# Side-chain changes in a minibinder for a Thermomonosporaceae helix-turn-helix protein

Target sequence: MKQQRFLQVDGDSLRRLRLGHRLRQADLASVAGIDTSYLSLLETGRRRRASLAVVQRLAEALAVDMTELGVNEQQLQREGE

Starting binder sequence: QLRPVGPSKFPLGPLTEKKRKFLRELARRLMKKYPDFALLQKYEDGYIIPHVFASPETPEAREKYRKIVKEYREALEKFLKENQ

The target is a helix-turn-helix protein from Thermomonosporaceae, or possibly one domain of it, and the binder has 84 residues. The site includes a hydrophobic patch formed by target Leu23, Leu28, Val31 and Leu62. Around it lie the target's His21, Arg22 and Arg24 and its acidic Glu60, Asp65 and Glu68.

The starting binder lays its second and third strands against the patch, while its first helix reaches toward the acidic residues. All structures and binding outcomes here come from computation, and none has been measured. Each round mutates the baseline, meaning the best design so far.

1. What happens when the binder takes Gln1Thr, Arg20Glu, Arg28His and Leu40Met together? The variant ranks lower, and the baseline stays. In the starting binder, Gln1 hydrogen-bonds to target Arg24, Arg20 and Arg28 form salt bridges with target Glu60 and Glu68, and Leu40 rests on the hydrophobic patch. The variant cannot be placed reliably, so its contacts are unknown. A glutamate facing target Glu60 would plausibly be repelled, but no single mutation can be blamed.

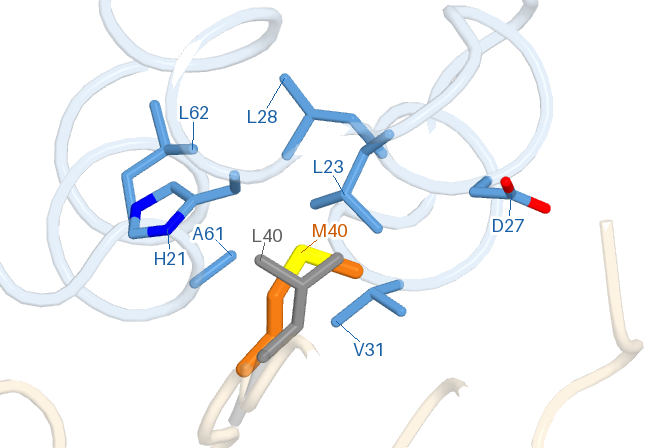
Binder Leu40Met, with the old side chain gray, the new one orange and target residues, including Leu23, Leu28, Val31 and Leu62, blue. Here and below, any dashes link polar atoms that lie close in one sampled model; the text counts only contacts that most of the models share.

2. Does Ser8Ala, in the binder's first strand, make a difference? It is predicted to be tolerated, ranking about level with the baseline, and is not kept. Neither side chain makes a lasting contact with the target, which suggests that the interface has no use for this hydroxyl. Binder Leu40 adds a contact with target Ala61, to no evident benefit.

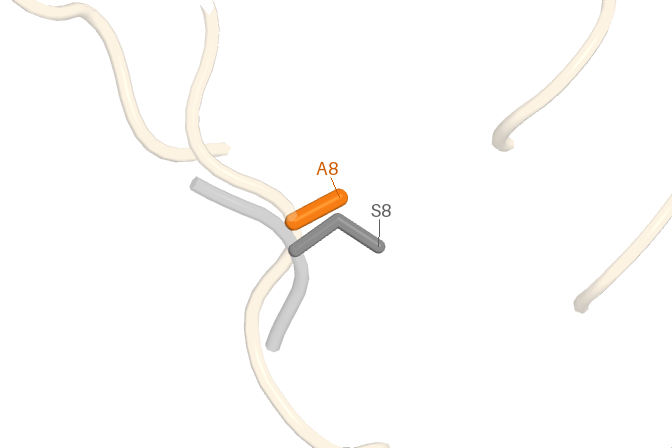
Binder Ser8Ala, with no target residue near enough to draw.

3. How does the binder fare with Glu17Lys, Arg24His, Arg28Lys and Lys42Phe? It is a poorer predicted binder, and the set is dropped. In the baseline, binder Arg24 lies against target Ala63 and Val64, binder Arg28 engages target Glu68 and the Ala63 backbone, and binder Lys42 touches target Val31. Binder Glu17 has no stable partner. Lysine keeps arginine's charge but offers less reach and fewer hydrogen bonds, which may matter at position 28. With four mutations and no dependable pose, that remains a guess.

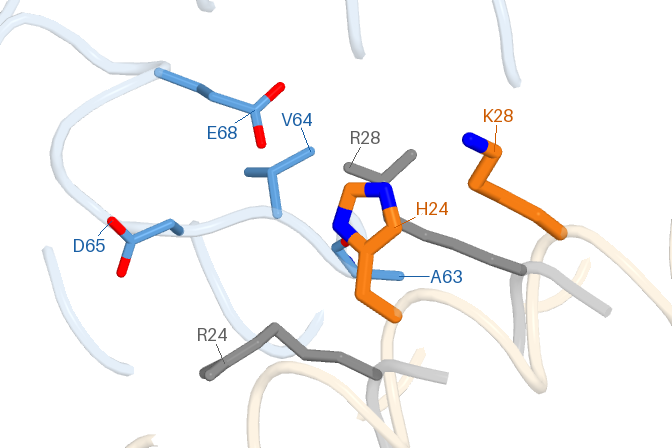
Binder Arg24His and Arg28Lys beside target Ala63, Val64, Asp65 and Glu68.

4. What comes of shortening a binder loop side chain with Glu57Asp? The ranking is essentially unchanged, so the baseline stands. The negative charge is conserved, and neither residue engages the target steadily. Binder Gln1 loses its hydrogen bond to target Arg24, apparently at little cost.

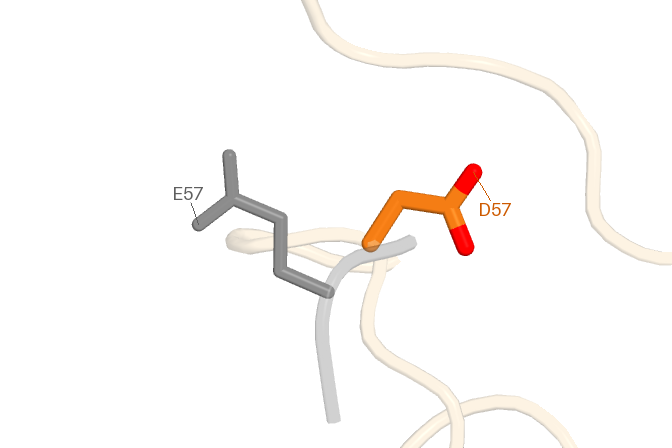
Binder Glu57Asp, with the old binder laid onto the new pose and no target residue close enough to show.

5. What if Ser8Ala is paired with Ala38Ser in the binder's second strand? The pair is predicted to be advantageous and becomes the baseline. Binder Ala38 leans on target Leu23, whereas Ser38 sits against target His21 and hydrogen-bonds to its backbone. Position 8 still makes no steady contact. Since Ser8Ala alone is neutral, the gain probably comes from Ser38, whose small hydroxyl can satisfy a backbone group at the edge of the patch.

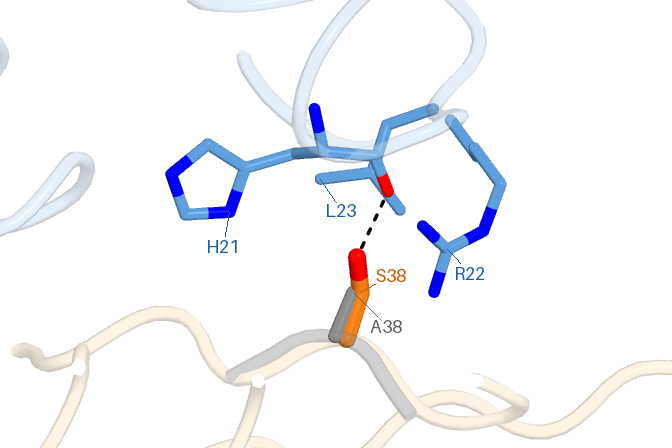
Binder Ala38Ser beside target His21, Arg22 and Leu23.

6. Do the binder mutations Lys42Arg and Glu57Pro shift the ranking? They leave it about the same and are not carried forward. Binder Arg42 keeps the lysine's contact with target Val31 and adds a hydrogen bond to its backbone, but also comes up against target Arg57. Repulsion between like charges may offset the new bond. Elsewhere, binder Phe53 gains target Val31 and binder Leu40 loses target Leu62, while binder position 57 remains without a stable partner.

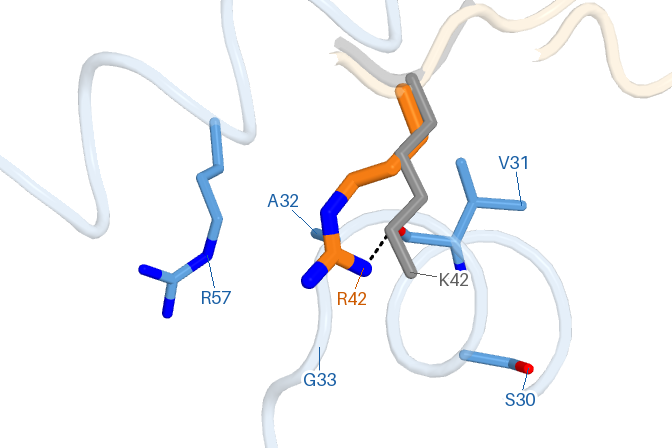
Binder Lys42Arg with target Ser30, Val31, Ala32, Gly33 and Arg57.

7. What does Val5Ile, which adds one carbon in the binder's first strand, do? It gives a far better predicted binder and the new baseline. Neither valine nor isoleucine holds a contact with the target, though binder Ser38 trades its packing against target His21 for a further hydrogen bond to that residue. The contacts do not readily explain so large a gain. Isoleucine may improve packing within the binder itself.

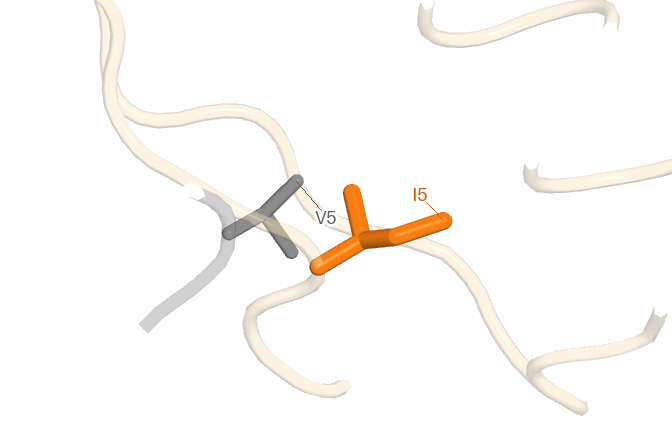
Binder Val5Ile, with no target residue within drawing range.

8. Where does a binder carrying Arg20Tyr, Arg24Val, Lys42Trp and His51Ile rank? It ranks far lower and is set aside. In the baseline, binder Arg20 and Arg24 form salt bridges with target Glu60 and Asp65, while binder Lys42 and His51 both touch target Val31. No trustworthy pose emerges for the variant. Removing two positive charges opposite acidic residues is a likely cost, although the strand mutations may also contribute.

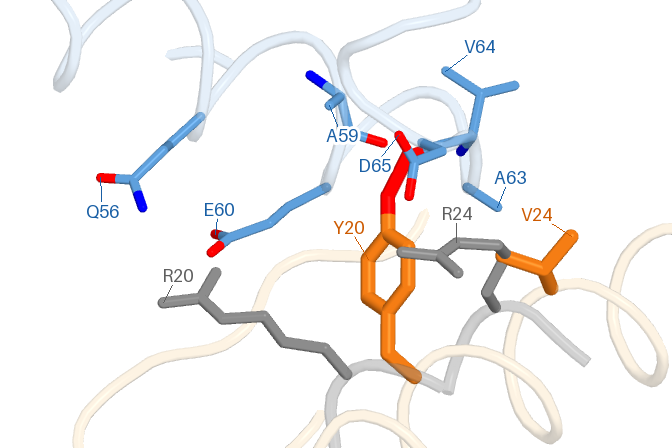
Binder Arg20Tyr and Arg24Val near target Gln56, Glu60, Ala63, Val64 and Asp65.

9. What is the effect of reversing a charge in a binder loop with Asp36Lys? The mutation is predicted to be severely damaging, so Asp36 stays. Both side chains only graze target Arg22, but in the variant binder Leu2 loses its backbone hydrogen bond to that residue. Charges act at a distance, so a lysine near the arginine may unsettle this part of the interface without close contact.

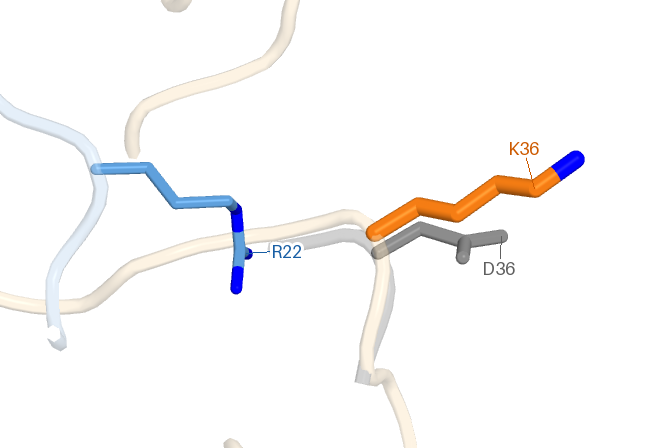
Binder Asp36Lys and target Arg22.

10. How do Gln1Tyr, Leu2Gly, Arg24Leu and Leu40Gly affect the binder? The result is a much poorer predicted binder and is not kept. In the baseline, binder Gln1 and Leu2 hydrogen-bond to the backbone of target Leu23 and Arg22, binder Arg24 pairs with target Asp65, and binder Leu40 covers the patch. The variant's placement is too uncertain to read. Glycine at position 40 would presumably leave a cavity and loosen the strand, but its share of the loss cannot be separated out.

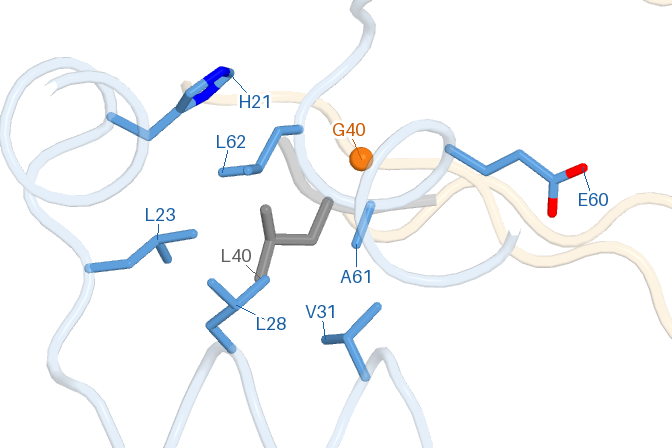
Binder Leu40Gly among target residues including Leu23, Leu28, Val31, Ala61 and Leu62.

11. What follows from Arg20His in the binder's first helix with Gln41Tyr in its second strand? The pair ranks much lower, leaving the baseline in place. Binder His20 still touches target Glu60, but this shorter, mostly uncharged side chain forms no salt bridge. Binder Tyr41 keeps the backbone hydrogen bond to target Ala61 and adds packing against target Glu60 and Ala63. Meanwhile, binder Arg24 and Leu40 stop packing against target Asp65 and Leu62, respectively. The lost charge pair, the tyrosine's bulk or both could be responsible.

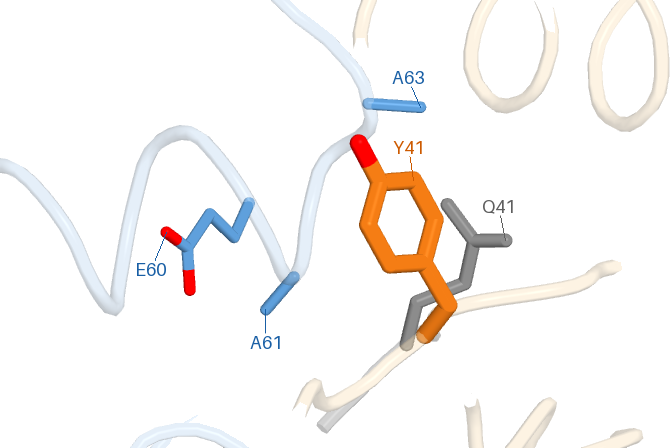
Binder Gln41Tyr beside target Glu60, Ala61 and Ala63.

12. What if the binder combines Arg20Glu, Arg28Val, Leu40Phe and Gln41Tyr? This set is predicted to be highly damaging and is dropped. It removes the arginines that pair with target Glu60 and Glu68, and puts aromatic rings on the strand that meets the patch and target Ala61. Charge repulsion and crowding are both plausible, but there is no reliable pose to check either against.

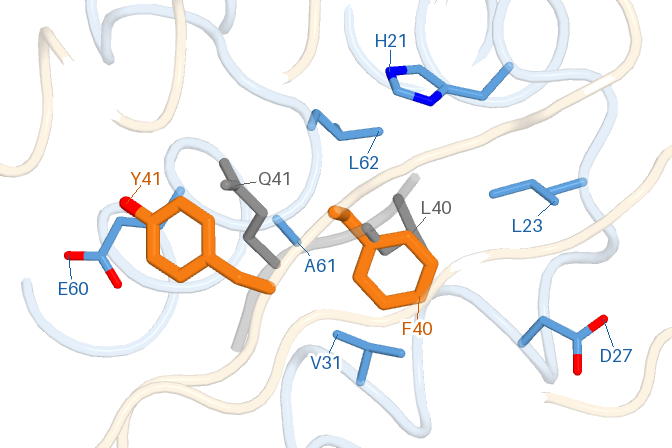
Binder Leu40Phe and Gln41Tyr, laid onto the earlier design's pose, near target Leu23, Val31, Glu60, Ala61 and Leu62.

13. How does the binder respond to Lys18Glu, Leu39Phe, Asp45Asn and Pro50Leu? It ranks higher, and all four mutations enter the baseline. Binder positions 18, 45 and 50, in the first helix, a loop and the third strand, have no steady target contact before or after. Phe39, like the leucine it replaces, only brushes target His21 and Ala61. Binder Ser38 regains its packing against target His21, but the contacts explain little else. An effect on the binder's fold is possible, and no one mutation can take the credit.

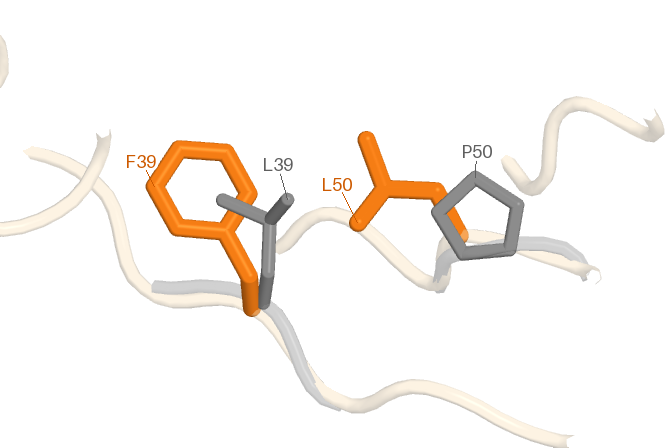
Binder Leu39Phe and Pro50Leu, with no target residue close enough to draw.

14. What do Phe37Tyr in a binder loop and Phe53Val in the third strand do together? They make a far poorer predicted binder, and neither is kept. The backbone of binder Phe37 hydrogen-bonds to target Arg22, whereas Tyr37 has no lasting contact. Binder Phe53 spans target Leu23 and Asp27, but Val53 reaches only Leu23. Binder Gln1 also loses contacts with target Leu23 and Arg24. This round alone cannot divide the cost between the two mutations.

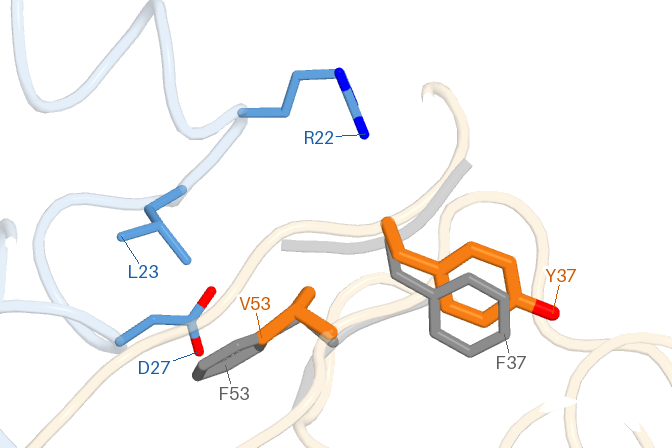
Binder Phe53Val and Phe37Tyr with target Arg22, Leu23 and Asp27.

15. And what does Phe53Val do by itself? It ranks far below the baseline, so Phe53 stays. Here the valine holds neither target Leu23 nor Asp27, and binder Gln1 loses the same contacts as in the previous round. A short, branched side chain seems unable to cover the surface that the ring does. This mutation suffices for a large loss, which leaves the effect of Phe37Tyr unsettled.

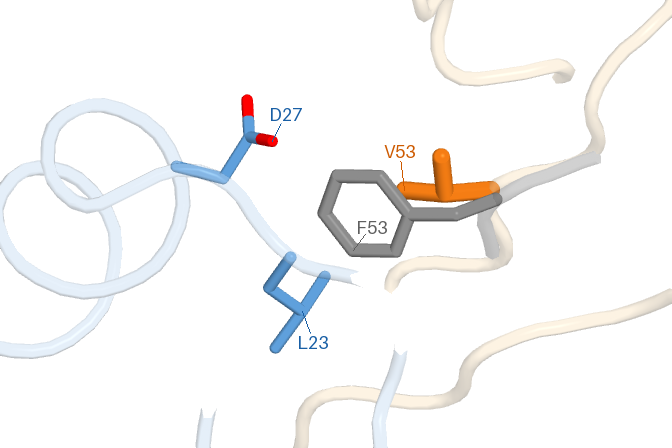
Binder Phe53Val opposite target Leu23 and Asp27.

16. Does Leu2Gln, near the binder's amino terminus, change the outcome? It is predicted to be damaging and is not adopted. Binder Gln2 keeps the leucine's backbone hydrogen bond and packing with target Arg22, and also touches target Leu23. Binder Ser38 picks up Leu23 too, but binder Gln1 loses its hydrogen bond and packing there. The polar side chain may rearrange the terminus unfavorably, though these mixed changes give no clear explanation.

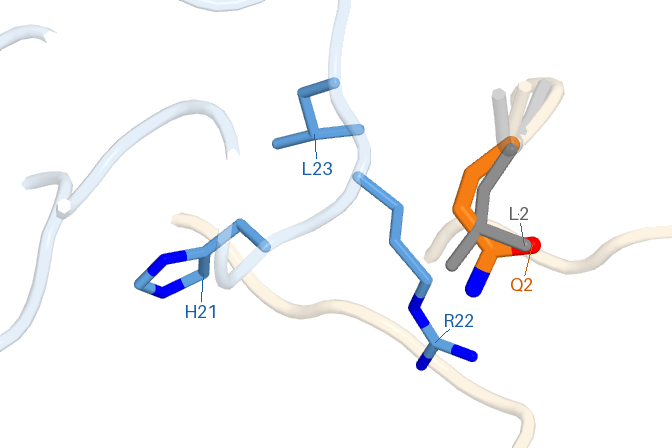
Binder Leu2Gln beside target His21, Arg22 and Leu23.

The best design is the baseline from round 13, which carries Val5Ile, Ser8Ala, Lys18Glu, Ala38Ser, Leu39Phe, Asp45Asn and Pro50Leu. It ranks far higher than the start, and its interface is predicted with confidence.

Final binder sequence: QLRPIGPAKFPLGPLTEEKRKFLRELARRLMKKYPDFSFLQKYENGYIILHVFASPETPEAREKYRKIVKEYREALEKFLKENQ

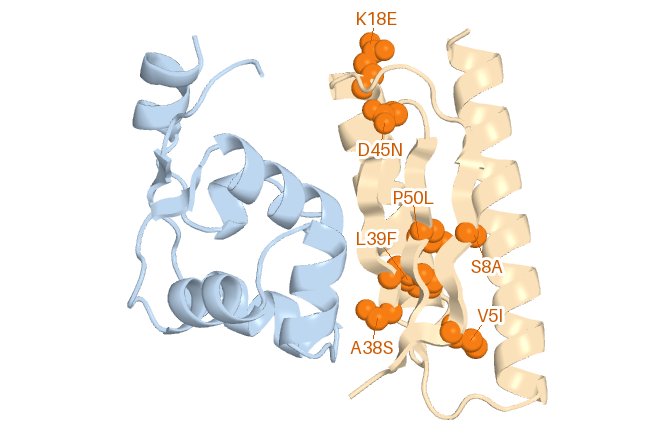
The whole final complex, with the target pale blue, the binder pale orange and side chains that differ from the start as orange spheres.

Against this target, the predictions favor a binder that covers the hydrophobic patch with leucine at position 40 and a large ring, phenylalanine, at 53. They favor arginines at binder positions 20, 24 and 28, facing target Glu60, Asp65 and Glu68. The case for Phe53 rests on a single mutation, whereas Leu40 and the arginines are only ever changed alongside other residues.

Around the patch, the favored binder uses a small hydroxyl, Ser38, to reach target His21, and backbone hydrogen bonds to hold target Arg22 and Ala61. Leucine is preferred to glutamine at binder position 2, and isoleucine is strongly preferred to valine at 5 despite making no steady target contact. The predictions argue against lysine at binder position 36 near target Arg22, against shrinking Phe53 to valine, and against combinations that strip arginines from the binder's first helix.